Scientist: The target is RelE, an addiction module toxin from the Bacteroidota/Chlorobiota group. Its sequence: MAKRVIWSHQAHINRKEILQYWNERNKSNQYSRKLNELIKNAVIQISIFPKIGIPTDFEDVRCKTLKDYRIFYKEESDTISILSIWDCRKNPDEIKKIL

The starting design, a 94-residue minibinder: DKEILAALMMQGFLDILADIKHGRFYKYPAKDYDGDPEAEFQAHLKKLLKKLKKEFGVSEKDAKKFSKKATKKFKKLSPDQQKAAVAQFAEINQ

Predicted complex (target, then binder):
Amino acid sequence: MAKRVIWSHQAHINRKEILQYWNERNKSNQYSRKLNELIKNAVIQISIFPKIGIPTDFEDVRCKTLKDYRIFYKEESDTISILSIWDCRKNPDEIKKIL
Amino acid sequence: DKEILAALMMQGFLDILADIKHGRFYKYPAKDYDGDPEAEFQAHLKKLLKKLKKEFGVSEKDAKKFSKKATKKFKKLSPDQQKAAVAQFAEINQ
């Protein structure tokens, strides 16, 4: 059964900034609309099969890959908390700041 | 609705195998493994497909297509990657 999804403030900001980056780079929202659909679909996958993501070094935090991004989330009894969306091309040391 | 969700889930499971192939996983089984990884993978895949058929109405035709594609990707994995795939799919079925 699908678990209820909660978006953290950080994850909401991450998604907004990612979509805005592509809008600015492409001078169009065509790719960002597609990417947003992929993000929504990945979150649906997580909500139905929470263990679809790979465990991380952070306790109870799993990661699901989506293109060049990683969606970090935590599974709890009744909910999935989307913690952050990370660009895999950024410095790995910075990920600790958003978890 | 259900058909779109089923396709989405099957693609998500194929993406796991691609992630393992490209080294995008954080945890790897380190234990000696004396089982048959392909046989265990097929058992987990069968259990997943049974659940998808029950919950989302996946047709036998679509299930066979997915199974063939998943098996092909699994066979391209190294022995250590196959162990990781078995472990990941075992967790999904919990």
């Amino acid at each position: 059964m699908a678990k209820r999804v909660i978006w953290s403030h950080q994850a909401h900001i991450n998604r907004k900034e990612i979509l805005q980056y592509w809008n600015e780079r492409n001078k169009s929202n065509q790719y960002s609309r597609k990417l947003n659909e992929l993000i929504k679909n990945a979150v649906i996958q997580i909500s139905i099969f929470p263990k679809i993501g790979i465990p991380t070094d952070f306790e109870d935090v799993r990661c699901k890959t989506l293109k060049d991004y990683r969606i970090f989330y935590k599974e709890e009894s009744d909910t999935i908390s989307i913690l952050s969306i990370w660009d895999c091309r950024k410095n790995p040391d910075e990920i600790k700041k958003i978890l | 609705d259900k058909e779109i969700l089923a396709a989405l889930m099957m693609q998500g499971f194929l993406d796991i195998l691609a992630d393992i192939k490209h080294g995008r996983f954080y945890k790897y089984p380190a234990k000696d493994y004396d089982g048959d990884p392909e046989a265990e993978f097929q058992a987990h895949l069968k259990k997943l497909l049974k659940k998808l058929k029950k919950e989302f109405g996946v047709s036998e035709k679509d299930a066979k297509k997915f199974s063939k594609k998943a098996t092909k990707k699994f066979k391209k994995l190294s022995p250590d990657q196959q162990k990781a795939a078995v472990a990941q799919f075992a967790e999904i079925n919990q």

Where does it sit?

Colleague: Against a target helix bearing Asn41, Ile44, Gln45 and Ile48, the following loop from Phe49 to Pro55, and Arg62 on a strand. All structures and effects here are computed predictions, judged at the interface, not measurements.

Scientist: The first candidate is p.Leu48Phe, where the binder's helix 2 touches target Phe49. Is that favourable?

Colleague: No, it is predicted to be strongly unfavourable. The ring still meets Phe49, but binder Phe13 loses target Phe49 and Ile52, perhaps through crowding.

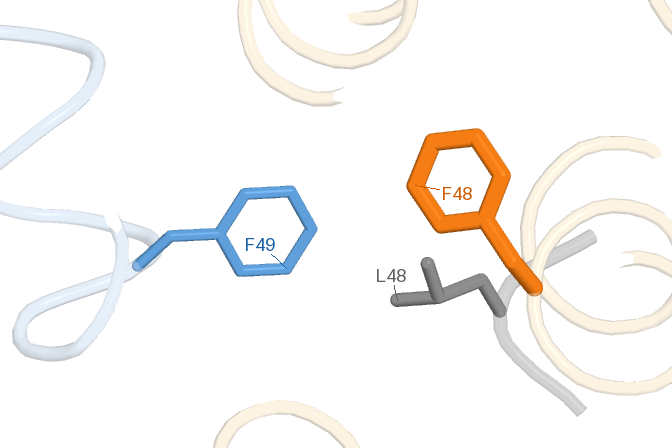
The change p.Leu48Phe beside target Phe49, with old side chains gray, new ones orange and target residues blue. Each close-up shows one of several predicted models, with close polar atoms joined by dashes; only those that persist from model to model count as bonds in the text.

Scientist: How does p.Leu8Lys + p.Arg24Glu + p.Tyr26Ser change binding? Leu8 lies against target Asn41, Ile44 and Gln45; in the binder's loop, Arg24 grazes target Ile54 and Tyr26 rests on it.

Colleague: It sharply erodes predicted binding, leaving no reliable pose. Burying a charge or losing the ring could each be responsible.

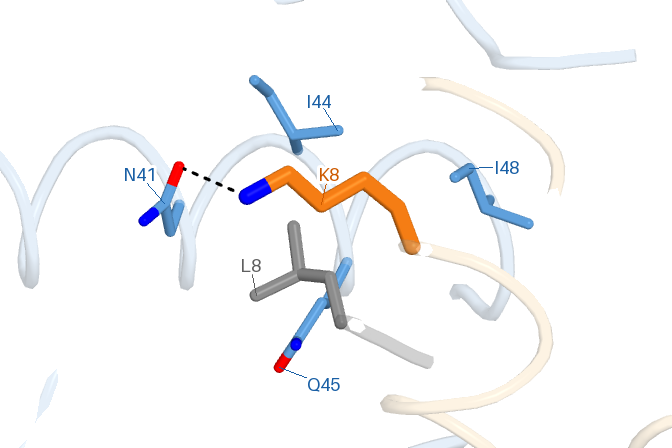
The change p.Leu8Lys near target Asn41, Ile44 and Gln45.

Scientist: Does p.Met9Trp + p.Leu52Phe + p.Phe56Met bring stronger binding? Between them, the old residues cover target Gln45, Ile48 and Phe49.

Colleague: No, modelled binding weakens greatly and placement becomes uncertain. Two bulkier rings may overfill the space.

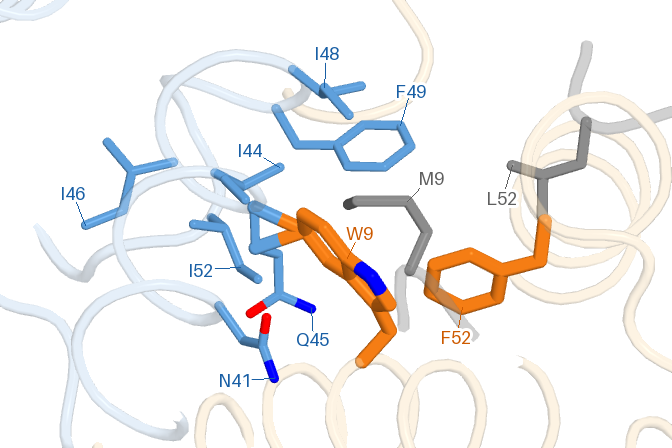
The changes p.Met9Trp + p.Leu52Phe around target Ile48 and Phe49.

Scientist: Does p.Ile16Val do anything? That helix 1 residue touches target Ile52.

Colleague: Yes, it strengthens predicted binding and becomes the parent sequence. Valine keeps that contact with one carbon fewer; the contacts don't explain the gain.

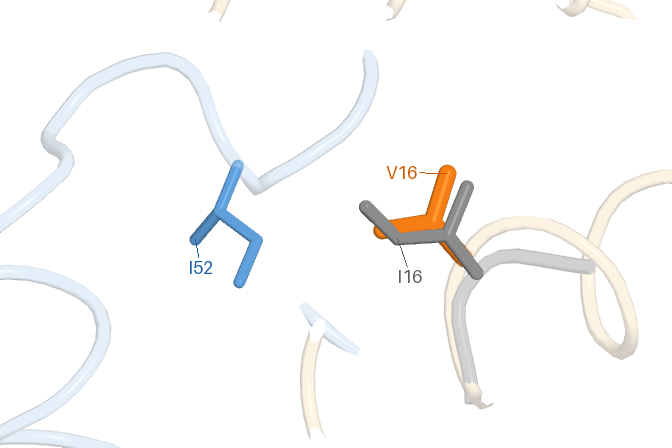
The change p.Ile16Val beside target Ile52.

Scientist: Is p.Asp19Glu + p.Arg24Gln + p.Ile92Phe favourable? The first two hardly reach the target, while Ile92, in helix 4, sits on target Phe49 and Ile52.

Colleague: No, the prediction is much worse, with no dependable pose. Bulk at 92 is a suspect, but isn't isolated.

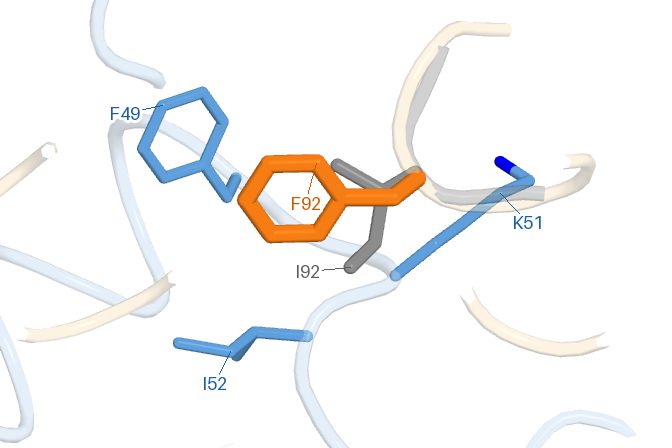
The change p.Ile92Phe near target Phe49, Lys51 and Ile52.

Scientist: What about p.Gln11Lys + p.Val16Ile + p.Gln88Thr? Gln11 brushes target Gln45, Val16 meets target Ile52, and Gln88 hydrogen-bonds to the backbone of target Lys51 and Gly53.

Colleague: It badly erodes computed binding, and no clear pose emerges. It undoes the valine gain, and threonine may be too short for those bonds.

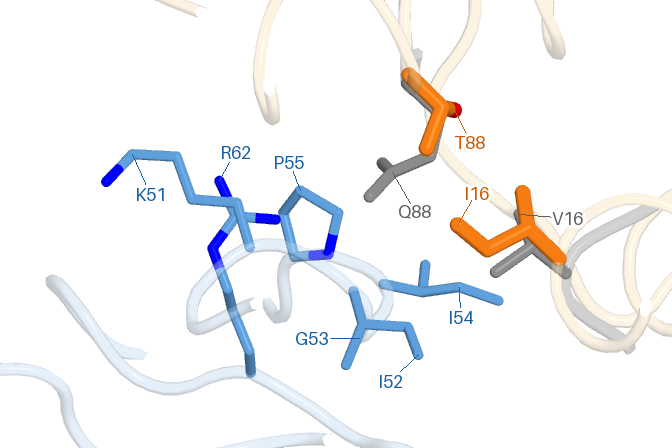
The changes p.Val16Ile + p.Gln88Thr along target Lys51 to Pro55.

Scientist: Does p.Phe13Asp + p.Phe56Leu + p.Gln94Gly bind more strongly? These touch target Phe49 and Ile52, Ile48, and Lys51, respectively.

Colleague: No, expected binding falls steeply, without a settled pose. Aspartate against a greasy patch is a plausible cause.

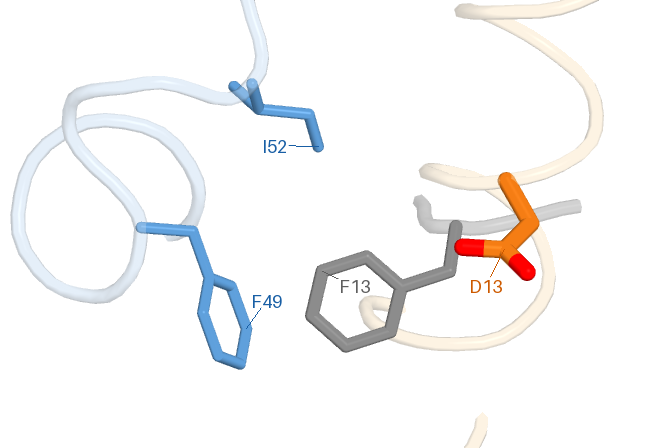
The change p.Phe13Asp near target Phe49 and Ile52.

Scientist: Does p.Asp19Asn + p.Arg24Lys + p.Gln88Asn matter? Again, that is two marginal contacts and the residue bonding to the target's backbone.

Colleague: Yes, it greatly weakens predicted binding, and the pose is unresolved. Asparagine keeps the amide but shortens it, again hinting that 88 needs reach.

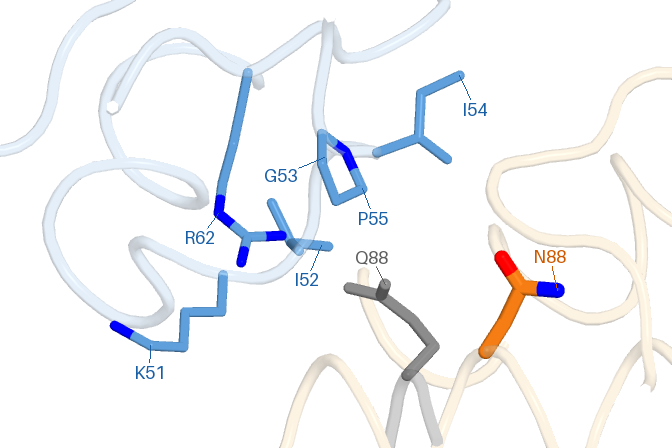
The change p.Gln88Asn near target Lys51 and Gly53.

Scientist: Is p.Leu8Ile + p.Leu48Met + p.Gln88Arg favourable? The old residues meet the target's helix, Phe49 and loop backbone, respectively.

Colleague: Yes, it is predicted to be favourable, and is the new parent sequence. Arg88 bonds to the backbone of target Lys51, Ile52 and Gly53 and lies on Ile54, despite like-charged target Arg62 nearby. Ile8 keeps leucine's contacts, Met48 has no steady partner, and binder Leu5 gains target Ile44. Arginine's reach may help, but the credit can't be divided.

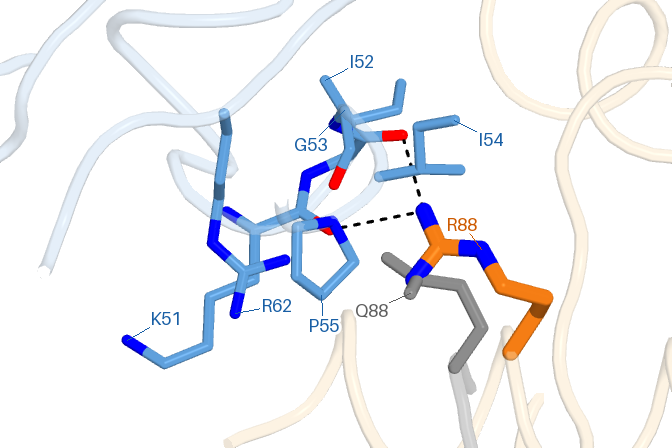
The change p.Gln88Arg near target Lys51 to Ile54 and Arg62.

Scientist: How does p.Ile92Arg affect binding? Isoleucine there covers target Phe49 and Ile52.

Colleague: It severely erodes modelled binding, with no trustworthy pose. A long, charged side chain probably suits that hydrophobic spot poorly.

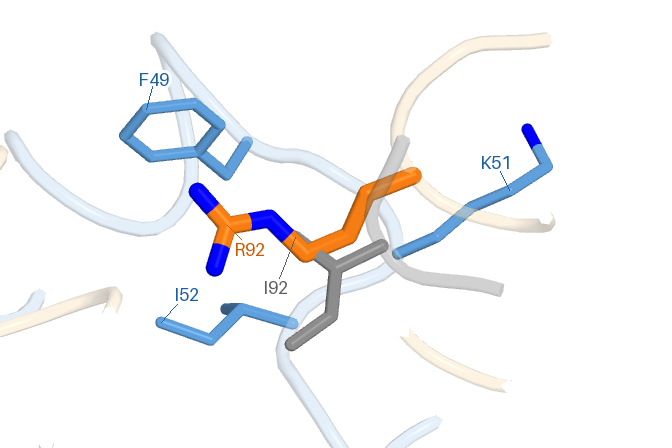
The change p.Ile92Arg near target Phe49, Lys51 and Ile52.

Scientist: Does p.Glu91Asp strengthen binding? Glu91 touches target Lys51 and forms a salt bridge with target Arg62.

Colleague: No, predicted binding roughly matches the parent sequence, which stays. The Lys51 contact goes but the bridge survives, so charge may matter more than length.

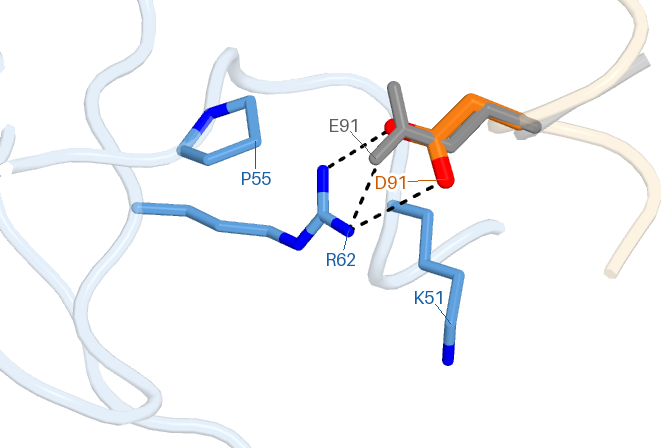
The change p.Glu91Asp near target Lys51 and Arg62.

Scientist: Does p.Ile8Ala + p.Lys51Met + p.Glu55Gln do anything? Ile8 sits on the target's helix, binder Lys51 on target Phe49, and Glu55 bonds to the backbone of target Met1.

Colleague: Yes, computed binding is far weaker. Ala8 keeps only target Ile44, and the other two lack steady contacts. Any of these losses could contribute.

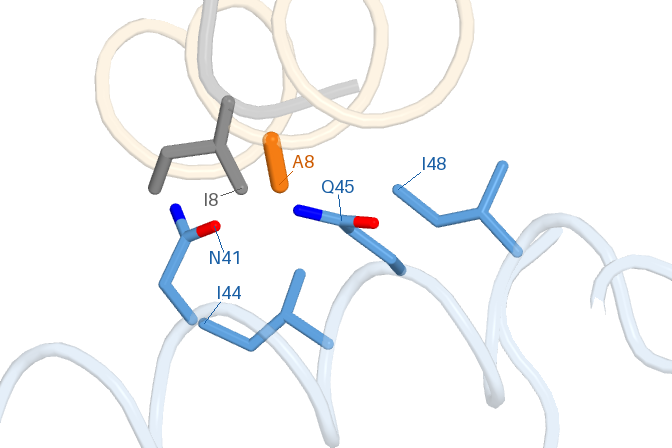
The change p.Ile8Ala near target Asn41, Ile44 and Gln45.

Scientist: Is p.Gly12Lys + p.Glu91Phe + p.Ile92Tyr favourable? Gly12 skims target Gln45 and Ile52, Glu91 pairs with target Arg62, and Ile92 covers target Phe49 and Ile52.

Colleague: No, it is predicted to be very unfavourable, with no convincing pose. It removes the acid and adds bulk, which probably crowds the interface.

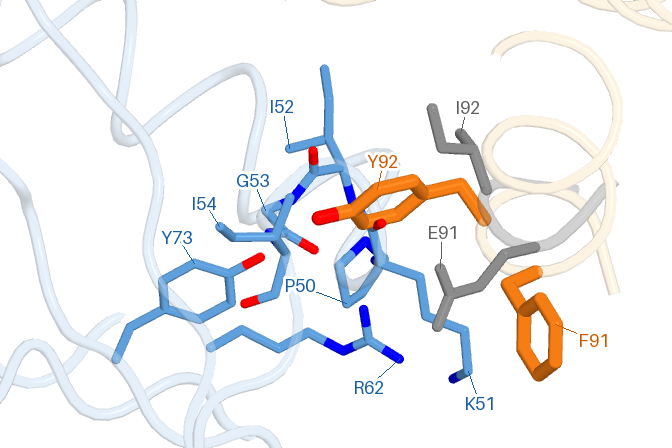
The changes p.Glu91Phe + p.Ile92Tyr, laid onto the parent sequence's pose near target Lys51, Ile52 and Arg62.

Scientist: What does p.Met9Ala do? Methionine spans target Gln45, Ile48 and Phe49.

Colleague: It leaves predicted binding about as is, and isn't kept. Alanine still touches Ile48 and Phe49, so the long side chain seems dispensable.

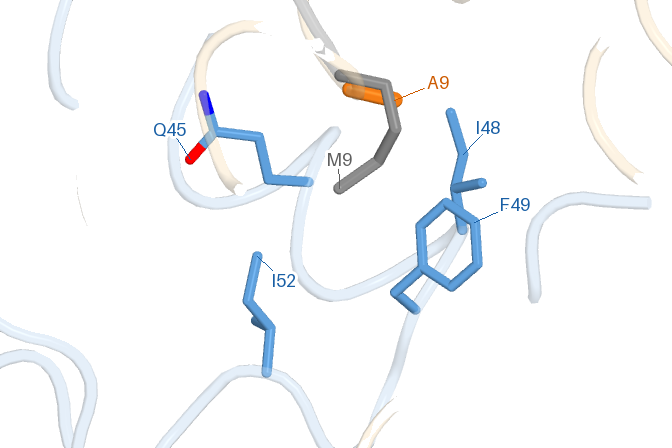
The change p.Met9Ala near target Gln45, Ile48 and Phe49.

Scientist: Does p.Ile8Leu give stronger binding? Ile8 contacts target Asn41, Ile44 and Gln45.

Colleague: No, modelled binding weakens sharply. Leucine keeps the hydrogen bond to Gln45's backbone or side-chain region but stops packing against that residue, while binder Leu5 loses target Ile44 and Phe13 loses target Phe49. In this background, isoleucine's branching seems to seat helix 1 better.

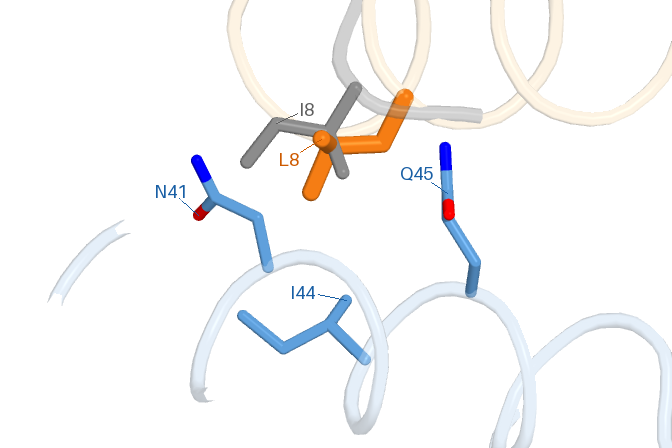
The change p.Ile8Leu near target Asn41, Ile44 and Gln45.

Scientist: Does p.Phe25Asp have any effect? This loop residue only grazes target Ile54 in the parent sequence.

Colleague: Not really; it is predicted to be neutral, and isn't adopted. Aspartate rests on Ile54 while binder Tyr26 loses it. This edge position may be exposed enough to tolerate charge.

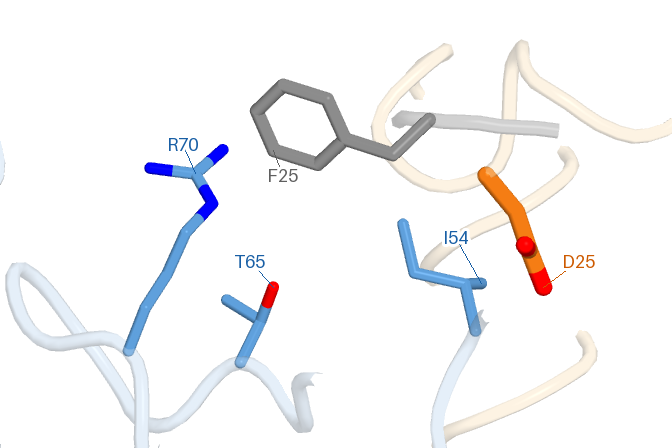
The change p.Phe25Asp near target Ile54, Thr65 and Arg70.

Scientist: Is p.Met9Ala + p.Phe13Ile favourable? Both old residues touch target Phe49; Met9 also meets Gln45 and Ile48 there, and Phe13 meets Ile52.

Colleague: Yes, the prediction is favourable, making this the parent sequence. Both new residues keep Phe49, binder Met48 and Leu52 join them, and binder Lys51 gains target Ile48. Smaller side chains may let helix 2 settle closer. Alanine alone was neutral, pointing to Ile13 or the pairing.

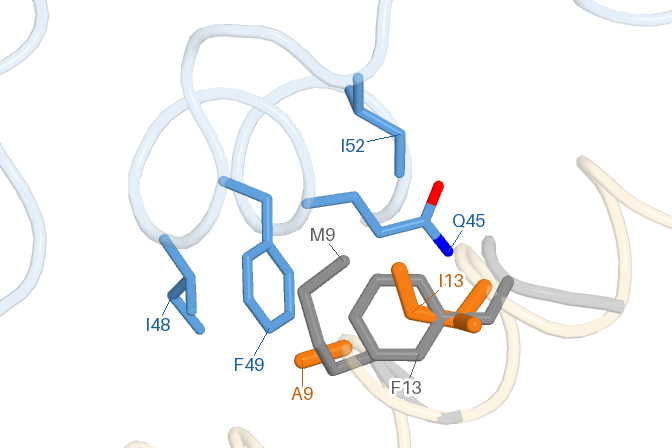
The changes p.Met9Ala + p.Phe13Ile near target Ile48, Phe49 and Ile52.

Scientist: How does p.Arg88Leu + p.Glu91Asp + p.Ile92Arg change binding? The old residues hold the target's loop backbone, Arg62, and Phe49 with Ile52, respectively.

Colleague: It greatly erodes expected binding. Leu88 keeps target Ile54 but loses the hydrogen bonds; Arg92 bonds to target Ile52's backbone but leaves Phe49. Asp91 retains the bridge and was neutral alone, so the other two are likelier causes.

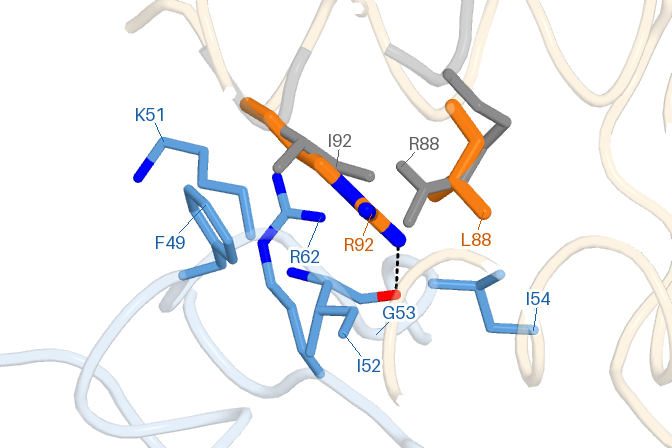
The changes p.Arg88Leu + p.Ile92Arg near target Phe49, Ile52 and Ile54.

Scientist: Which design is best overall?

Colleague: The one carrying p.Leu8Ile + p.Met9Ala + p.Phe13Ile + p.Ile16Val + p.Leu48Met + p.Gln88Arg. Its predicted binding is far better than the start's, with a confidently modelled interface. Its sequence: DKEILAAIAMQGILDVLADIKHGRFYKYPAKDYDGDPEAEFQAHLKKMLKKLKKEFGVSEKDAKKFSKKATKKFKKLSPDQQKAAVARFAEINQ

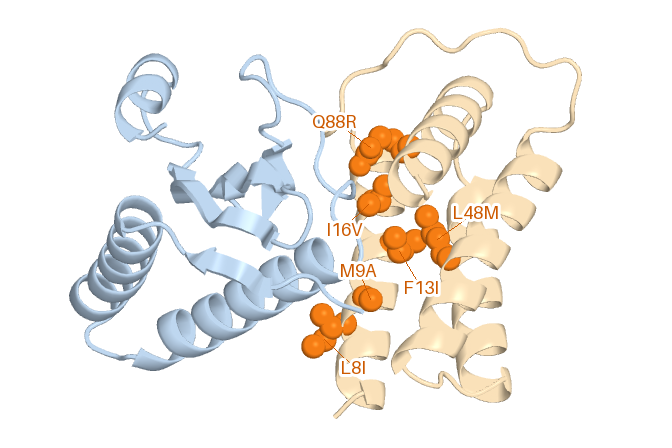
The final complex, target pale blue and binder pale orange, with side chains that differ from the start as orange spheres.

Scientist: So what does this target want from a binder?

Colleague: The predictions favour compact hydrophobic side chains on helix 1: Ile8 against the target's helix, Ala9 and Ile13 at target Phe49, and Val16 on target Ile52. Binder Met48, Leu52 and Ile92 complete the packing around Phe49, with Phe56 on target Ile48. They also favour a long hydrogen-bond donor at 88 for the target's loop backbone and an acid at 91 for target Arg62.

They argue against phenylalanine at 48, arginine at 92 and, in the improved background, leucine at 8. Less certainly, because those changes came in groups, they disfavour short side chains at 88, charges at 8 or 13, and larger rings at 9, 52 or 92.